User: A leucine on one of the target's helices lies at the heart of this site, surrounded by a nanobody's side chains. The target is a bacterial ABM domain-containing protein.

Target sequence: MKWLEVIKLRSAGKDSPLLEELLLSIDKFNQRGLVEMKTFHHSALESDWSIHLHWESERPQQNGSSFGLRLAQAFKEFGLVDHSIWIEEEK

Starting nanobody: QVQLQESGGGLVQAGGSLRLSCVASGRSISEDPVVWFRQAPGKERKFVAAITLKRIRYAESVKGRFTISRDNAKNTVHLQMNSLKPEDTAVYYCHSFSWRFAEAYWGKGTQVTVSS

Predicted structure:
């Protein structure tokens, strides 16, 4: 089944070139079931970023993937993190 | 697991040069972003230079004087610092992040002191 894992980050202030360099360096890695990984900057809010993990697997874990949970935890040092799971609707 | 170790700091006169090294052990960091920061006493950490698979970036204050490079055979990132100024005096830290494992790594830092 296809599902989406979203990690949203609001950085704590005008922060770190570190965060910017990390987010711009995101690339797809060999994670079982991970089809695509993309990073977005909010169109209006300079402090806001979104990472989308596109999964194709049998069933999402209740709290997210182990990779996604670690990623969300790692970003908490930069600000407020929101982590959510989305199931694709069939047409 | 990755451990980072900086080296190459020291005392140098203004106008001089130093070459810093950030050596990784454990796993390869060849595909990971590596960023150099510096921190003067009582001040916030400041970005110096970054190297990723896609690009190299420098802080405006060091452009043209500093060069970041990667030696993947030795699992090492270098920072060549030329035309050093007293305001470059700081502890220099390297940082790496593994997107594959969602892990961040920091070195302990190396002191650079530029005398006038």
């Amino acid at each position: 089944m296809k599902w989406l894992e979203v990690i949203k980050l609001r950085s704590a202030g005008k922060d770190s070139p570190l965060l910017e360099e990390l987010l711009l360096s995101i690339d797809k890695f060999n994670q079982r079931g991970l089809v695509e990984m993309k990073t977005f900057h909010h169109s209006a809010l300079e402090s806001d970023w979104s990472i989308h993990l596109h999964w194709e697997s049998e069933r999402p874990q209740q709290n997210g993937s182990s990779f996604g949970l670690r990623l969300a935890q790692a970003f908490k040092e930069f600000g407020l993190v929101d982590h959510s799971i989305w199931i694709e609707e069939e047409k | 697991q990755v451990q980072l170790q900086e080296s190459g700091g020291g005392l140098v006169q203004a106008g001089g040069s130093l070459r810093l090294s950030c050596v990784a052990s454990g796993r390869s960091i060849s595909e990971d972003p590596v960023v150099w920061f510096r921190q003067a006493p009582g001040k916030e950490r400041k970005f110096v230079a970054a190297i990723t698979l896609k690009r190299i970036r420098y802080a405006e204050s060091v452009k043209g004087r500093f060069t970041i490079s990667r030696d993947n055979a030795k699992n090492t990132v270098h920072l060549q610092m030329n035309s050093l100024k007293p305001e470059d005096t700081a502890v220099y830290y390297c940082h790496s992040f593994s997107w594959r494992f969602a892990e961040a790594y920091w070195g302990k830092g190396t002191q650079v002191t530029v005398s006038s």

How does the binder meet that leucine?

Model: Binder Pro33, His95, Phe97 and Trp99 gather around it, at target Leu22. Numbering runs sequentially along each chain, without an antibody scheme. Edited residues are always the binder's, and their contact partners the target's. Structures and binding changes alike come from computational predictions, not measurements.

User: The first step is R57N+F97Y. Arg57 in CDR2 forms salt bridges with Glu20 and Glu21, while Phe97 in CDR3 touches Leu22, Leu71 and Ala74. Which direction does binding move?

Model: Downward, by prediction, so the start remains the running best. No reliable pose emerges. Asparagine gives up the positive charge and tyrosine brings a hydroxyl into nonpolar surroundings; either could hurt.

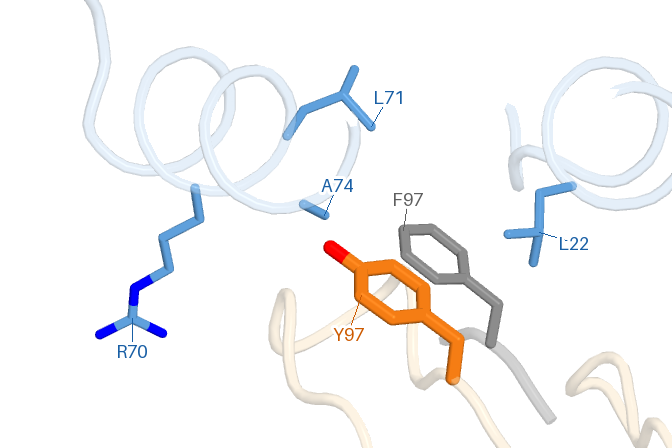
F97Y near target Leu22, Leu71 and Ala74, with the old side chain gray, the new one orange and target residues blue. Each close-up shows one of several predicted models, with close polar atoms joined by dashes; a bond that most other predictions lack is treated as absent in the text.

User: In R57S+W99F+F101T, Arg57 changes again. CDR3's Trp99 nestles among Leu22, Leu23, Ile26, Phe29, Leu71 and Phe75, hydrogen-bonding to Ser25 and the Leu22 backbone. Phe101 bonds to Arg70 through its backbone. Would this variant lose grip?

Model: Yes, its predicted grip loosens. Its placement is uncertain, but serine cannot form salt bridges, and phenylalanine lacks tryptophan's hydrogen-bond donor.

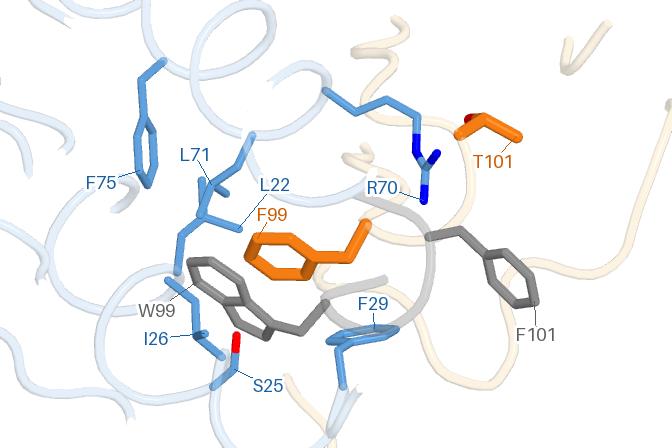
W99F+F101T with target Leu22, Ile26, Arg70 and Phe75.

User: With E31R+R100K, CDR1's Glu31 only grazes Phe29 beforehand, and CDR3's Arg100 makes a backbone hydrogen bond to Gln31. Would the variant outcompete the running best?

Model: Plausibly yes, by a wide predicted margin, and it becomes the running best. Arg31 forms a salt bridge with Asp27 in a target loop, and Lys100 keeps the backbone bond. Binder Leu53 also reaches Asp27. Reversing the charge near that aspartate probably helps, though the edits are not tested separately.

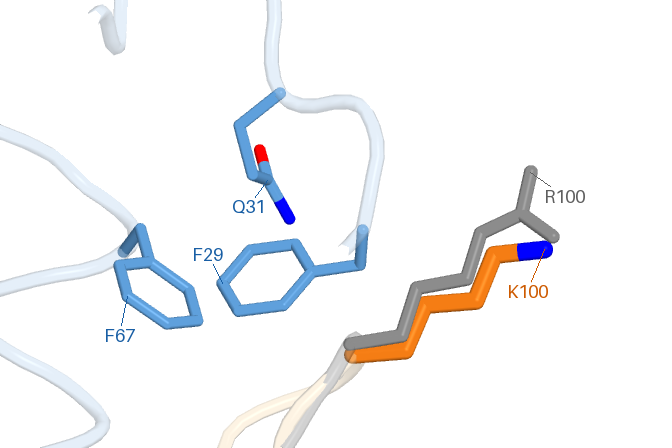
R100K beside target Phe29, Gln31 and Phe67.

User: Rate V35M+R55H+W99S. Val35 in CDR1 touches Leu18, Arg55 in CDR2 pairs with Glu21, and Trp99 now also reaches Met37 and Ile51 on the target's strands.

Model: Most likely very harmful to predicted binding. There is no dependable pose to inspect, but serine would leave the tryptophan's pocket largely empty, and mostly neutral histidine is a poor partner for glutamate.

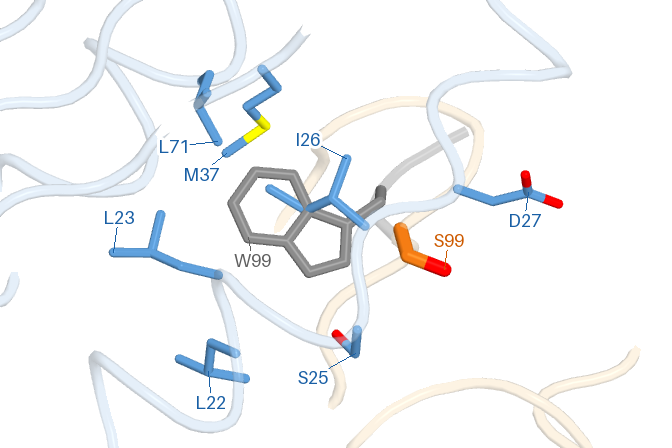
W99S amid target Leu22, Leu23, Ile26 and Met37.

User: R31G+W99L+A102L replaces the arginine paired with Asp27, the pocket tryptophan, and a CDR3 alanine lying against Phe67, Arg70 and Leu71. Does it strengthen the hold?

Model: No, predicted binding gets much weaker, and the pose is unresolved. Glycine removes the charge, while leucine may be too small at 99 and too large at 102.

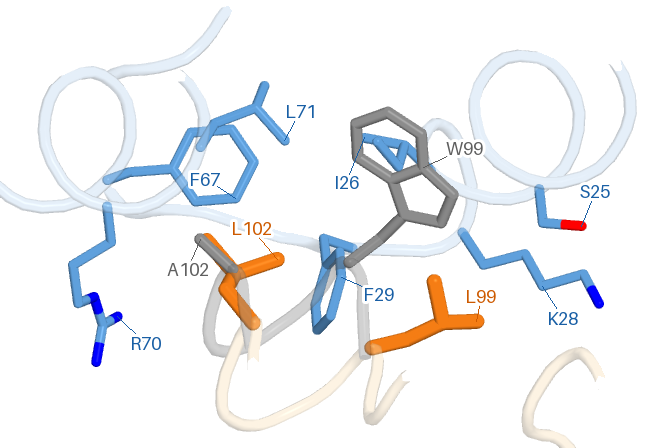
W99L+A102L near target Ile26, Phe29, Phe67 and Leu71.

User: Any benefit from R31K+L53H+F97L? Arg31 and CDR2's Leu53 both meet Asp27, and Phe97 touches Leu22, Leu71, Ala74 and Phe75.

Model: None; it is a large predicted liability, with no trustworthy pose. Lysine keeps the charge, so the cost may lie in its shorter reach, the polar histidine or the loss of Phe97's flat ring.

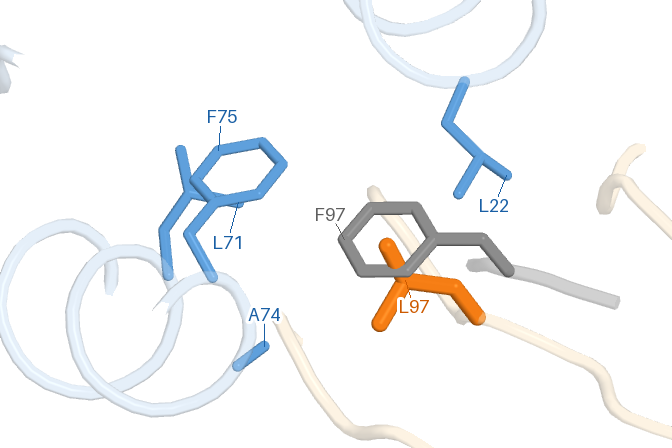
F97L among target Leu22, Leu71, Ala74 and Phe75.

User: Pro33 in CDR1 rests on Leu22 and Ser25, and Ala102 on Phe67, Arg70 and Leu71. Which way does binding move with P33I+A102W?

Model: Steeply downward in the prediction, with no settled pose. Tryptophan may not fit where alanine sits, and losing proline could loosen CDR1.

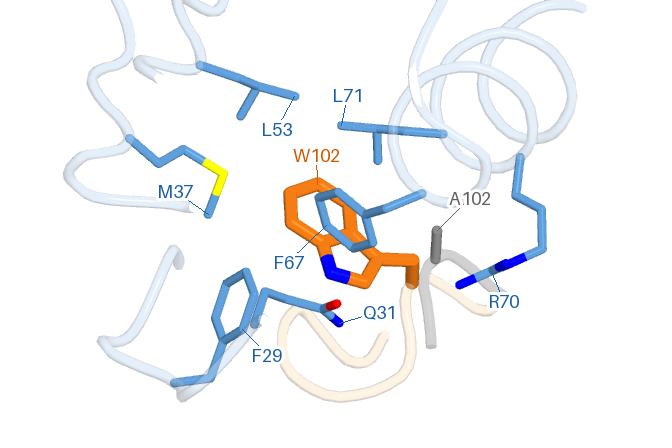
A102W, laid onto the earlier design's pose, near target Phe67, Arg70 and Leu71.

User: R31V+P33R+L53V changes both residues meeting Asp27, plus the proline on Leu22 and Ser25. Would the grip loosen?

Model: Yes, greatly, as modelled. Val31 finds no stable contact and Val53 only brushes Asp27. Arg33 takes over the salt bridge and hydrogen-bonds to Ser25, but leaves Leu22, while binder Trp99 loses its Ser25 bond. The relocated bridge apparently cannot offset the losses.

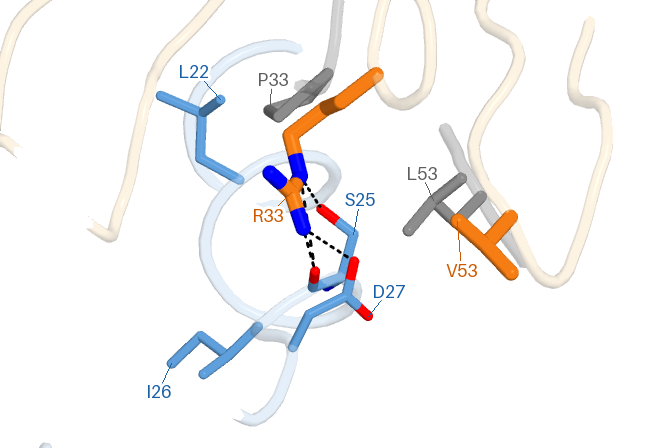
P33R+L53V beside target Leu22, Ser25 and Asp27.

User: T52S+W99Y alters a CDR2 threonine touching Ser25 and the tryptophan bonded to Leu22's backbone. Would it outcompete the running best?

Model: No, it is predicted to lose heavily, and its pose is uncertain. Serine drops a methyl group, and tyrosine, though aromatic, probably cannot reproduce tryptophan's shape and hydrogen-bond geometry.

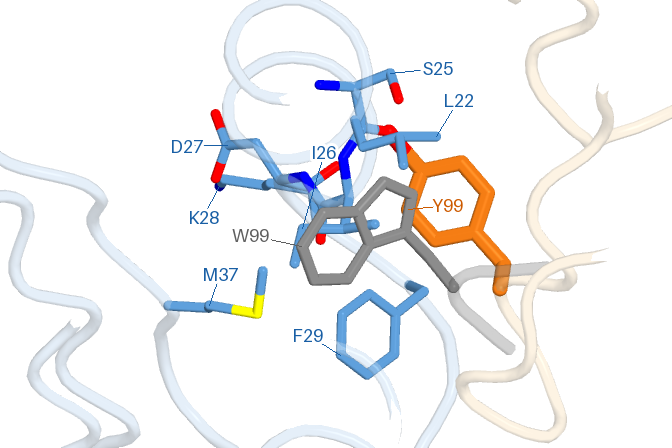
W99Y near target Leu22, Ile26, Phe29 and Met37.

User: Val35 touches Leu18, Arg55 pairs with Glu21, and Phe97 lies between Leu22 and the helix bearing Leu71. How does V35A+R55N+F97V rate?

Model: Strongly harmful, the prediction suggests. Without a credible pose the reason is a guess, but two nonpolar side chains shrink and a charge disappears.

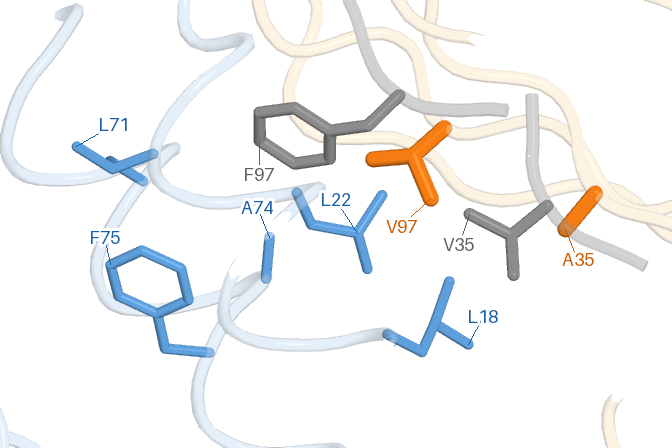
F97V+V35A with target Leu18, Leu22, Leu71 and Phe75.

User: Does L53I+H95F+F101H strengthen the hold? Leu53 touches Asp27, CDR3's His95 currently touches Leu22, and Phe101 has its backbone bond to Arg70.

Model: Yes, predicted binding strengthens greatly, making this the running best. Phe95 spans Leu18, Leu22 and Phe78, Ile53 touches Ser25 as well as Asp27, and His101 keeps the backbone bond. Binder framework Arg45 gains a salt bridge with Glu77, despite nearing positively charged Lys14. A nonpolar ring plausibly suits the greasy patch better than histidine, but the three edits share the credit.

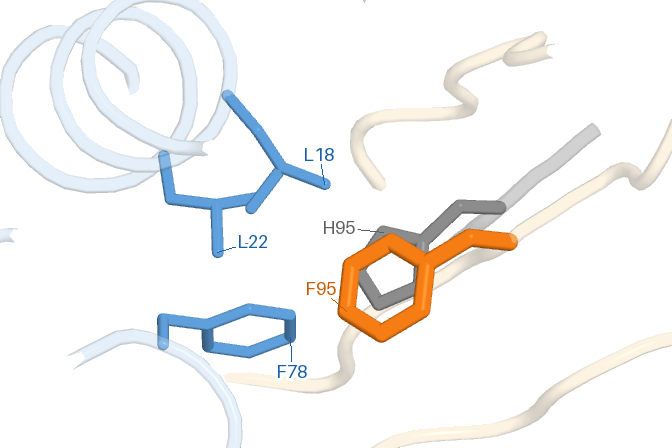
H95F against target Leu18, Leu22 and Phe78.

User: Is there any benefit from R55I+F95L? Arg55 pairs with Glu21, and Phe95 covers Leu18, Leu22 and Phe78.

Model: None, and the predicted penalty is large. Ile55 touches Leu24 in place of the salt bridge, and Leu95 keeps only Phe78. Hydrophobicity alone seems insufficient without the ring's breadth, though the lost charge may matter as much.

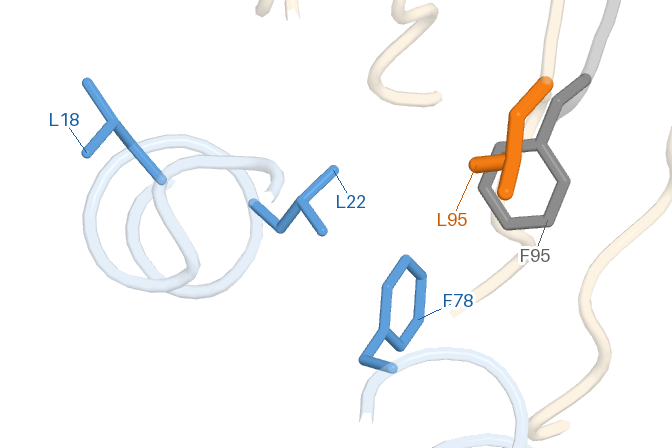
F95L beside target Leu18, Leu22 and Phe78.

User: Arg31 forms the Asp27 salt bridge, and Ile53 lies against Ser25 and Asp27. Where does R31F+I53R take binding?

Model: Downward, as computed. Phe31 has no lasting contact, Arg53 pairs with Asp27 instead, and binder Phe95 slips off Leu22. As with Arg33, a bridge from another position does not appear to compensate.

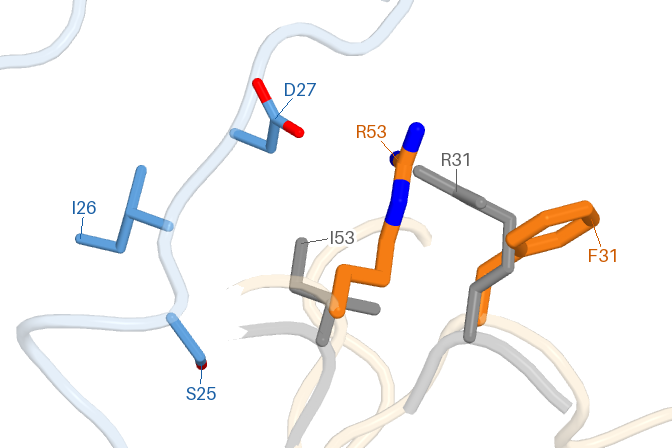
I53R+R31F near target Ser25, Ile26 and Asp27.

User: Arg57 touches Pro17 and pairs with Glu20 and Glu21, while Phe95 sits on Leu18, Leu22 and Phe78. Would R57Y+F95Y lose grip?

Model: Yes, its expected grip is far looser. The binder shifts: Tyr57 touches Pro17 and Leu18 and hydrogen-bonds to Glu21, while Tyr95 bonds to Ala74's backbone and keeps Phe78 but leaves both leucines. Binder Arg31 loses Asp27. The new hydrogen bonds seem poor payment for salt bridges and nonpolar packing.

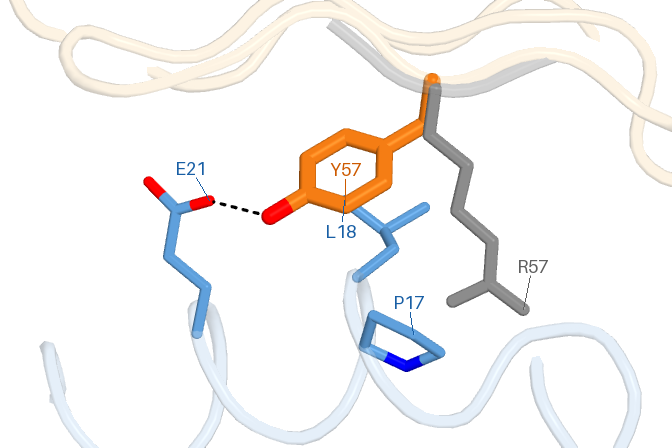
R57Y near target Pro17, Leu18 and Glu21, with the old binder laid onto the new pose.

User: Val35 rests on Leu18, and CDR2's Ala50 on Glu21. Would V35M+A50Y outcompete the running best?

Model: No, it would plausibly fall far behind in predicted binding. Met35 adds Leu22 and Tyr50 hydrogen-bonds to Glu21, so the local contacts do not explain the drop. Binder Glu44 and Arg45 leave Lys14, perhaps because the added bulk nudges the framework away.

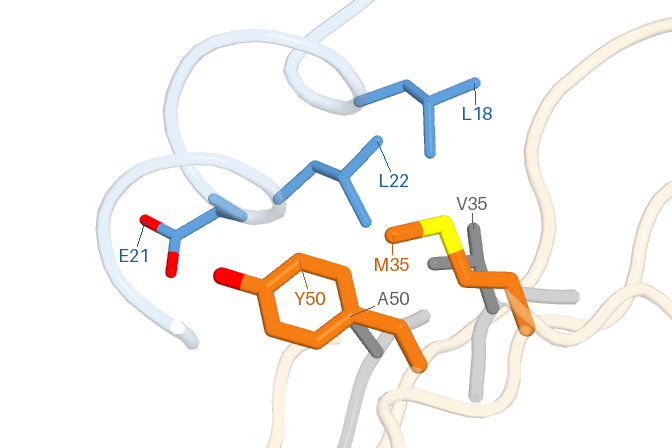
V35M+A50Y with target Leu18, Glu21 and Leu22.

User: Rate R31E+F95H+K100R, which restores those starting residues. Arg31 pairs with Asp27, Phe95 spans Leu18, Leu22 and Phe78, and Lys100 now touches Phe29.

Model: Very harmful to predicted binding, most likely. Glu31 has no stable partner, His95 keeps only Leu18, and Arg100 makes its backbone bond to Gln31. Binder Arg45 loses its Glu77 bridge. This supports the restored positions' importance as a group, without separating them.

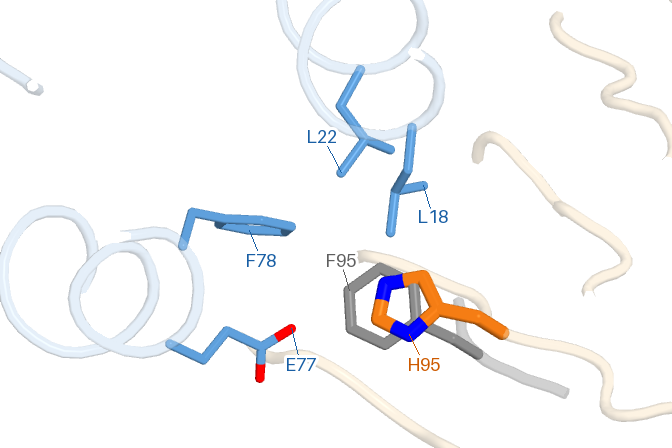
F95H near target Leu18, Leu22, Glu77 and Phe78.

User: Which design is best overall, and what does this target want?

Model: The best carries E31R+L53I+H95F+R100K+F101H. It has a confidently modelled interface and is predicted to bind far better than the start.

Final sequence: QVQLQESGGGLVQAGGSLRLSCVASGRSISRDPVVWFRQAPGKERKFVAAITIKRIRYAESVKGRFTISRDNAKNTVHLQMNSLKPEDTAVYYCFSFSWKHAEAYWGKGTQVTVSS

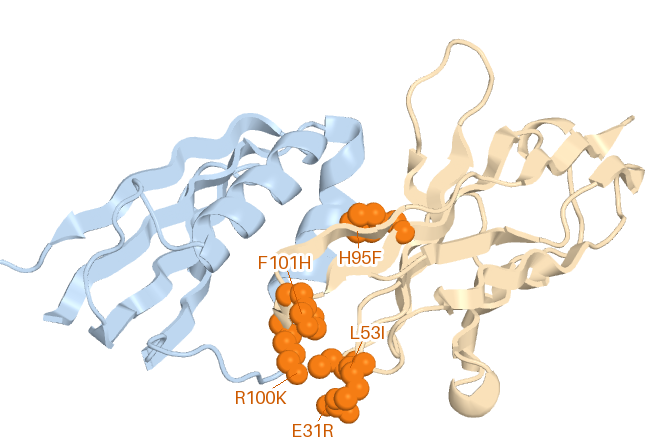
The whole final complex, with the target pale blue, the binder pale orange and side chains differing from the start as orange spheres.

The predictions favor an aromatic core around target Leu22. Binder Trp99 fills the pocket and bonds to Leu22's backbone, Phe97 packs against Leu71 and Phe75, and Phe95 covers Leu18 and Phe78. Around that core they favor positive charge facing the target's acids: binder Arg31 at Asp27, Arg55 at Glu21, Arg57 at Glu20 and Glu21, and Arg45 at Asp15 and Glu77. Binder Pro33, Val35, Ala50 and Ala102 appear to need compact side chains, with nonpolar Ile53 lying over target Ser25 and Asp27.

The predictions disfavor shrinking the core rings or swapping them for tyrosine, enlarging the compact positions, and removing or relocating the arginines. Because every step combines edits, these preferences are inferred from patterns across the variants.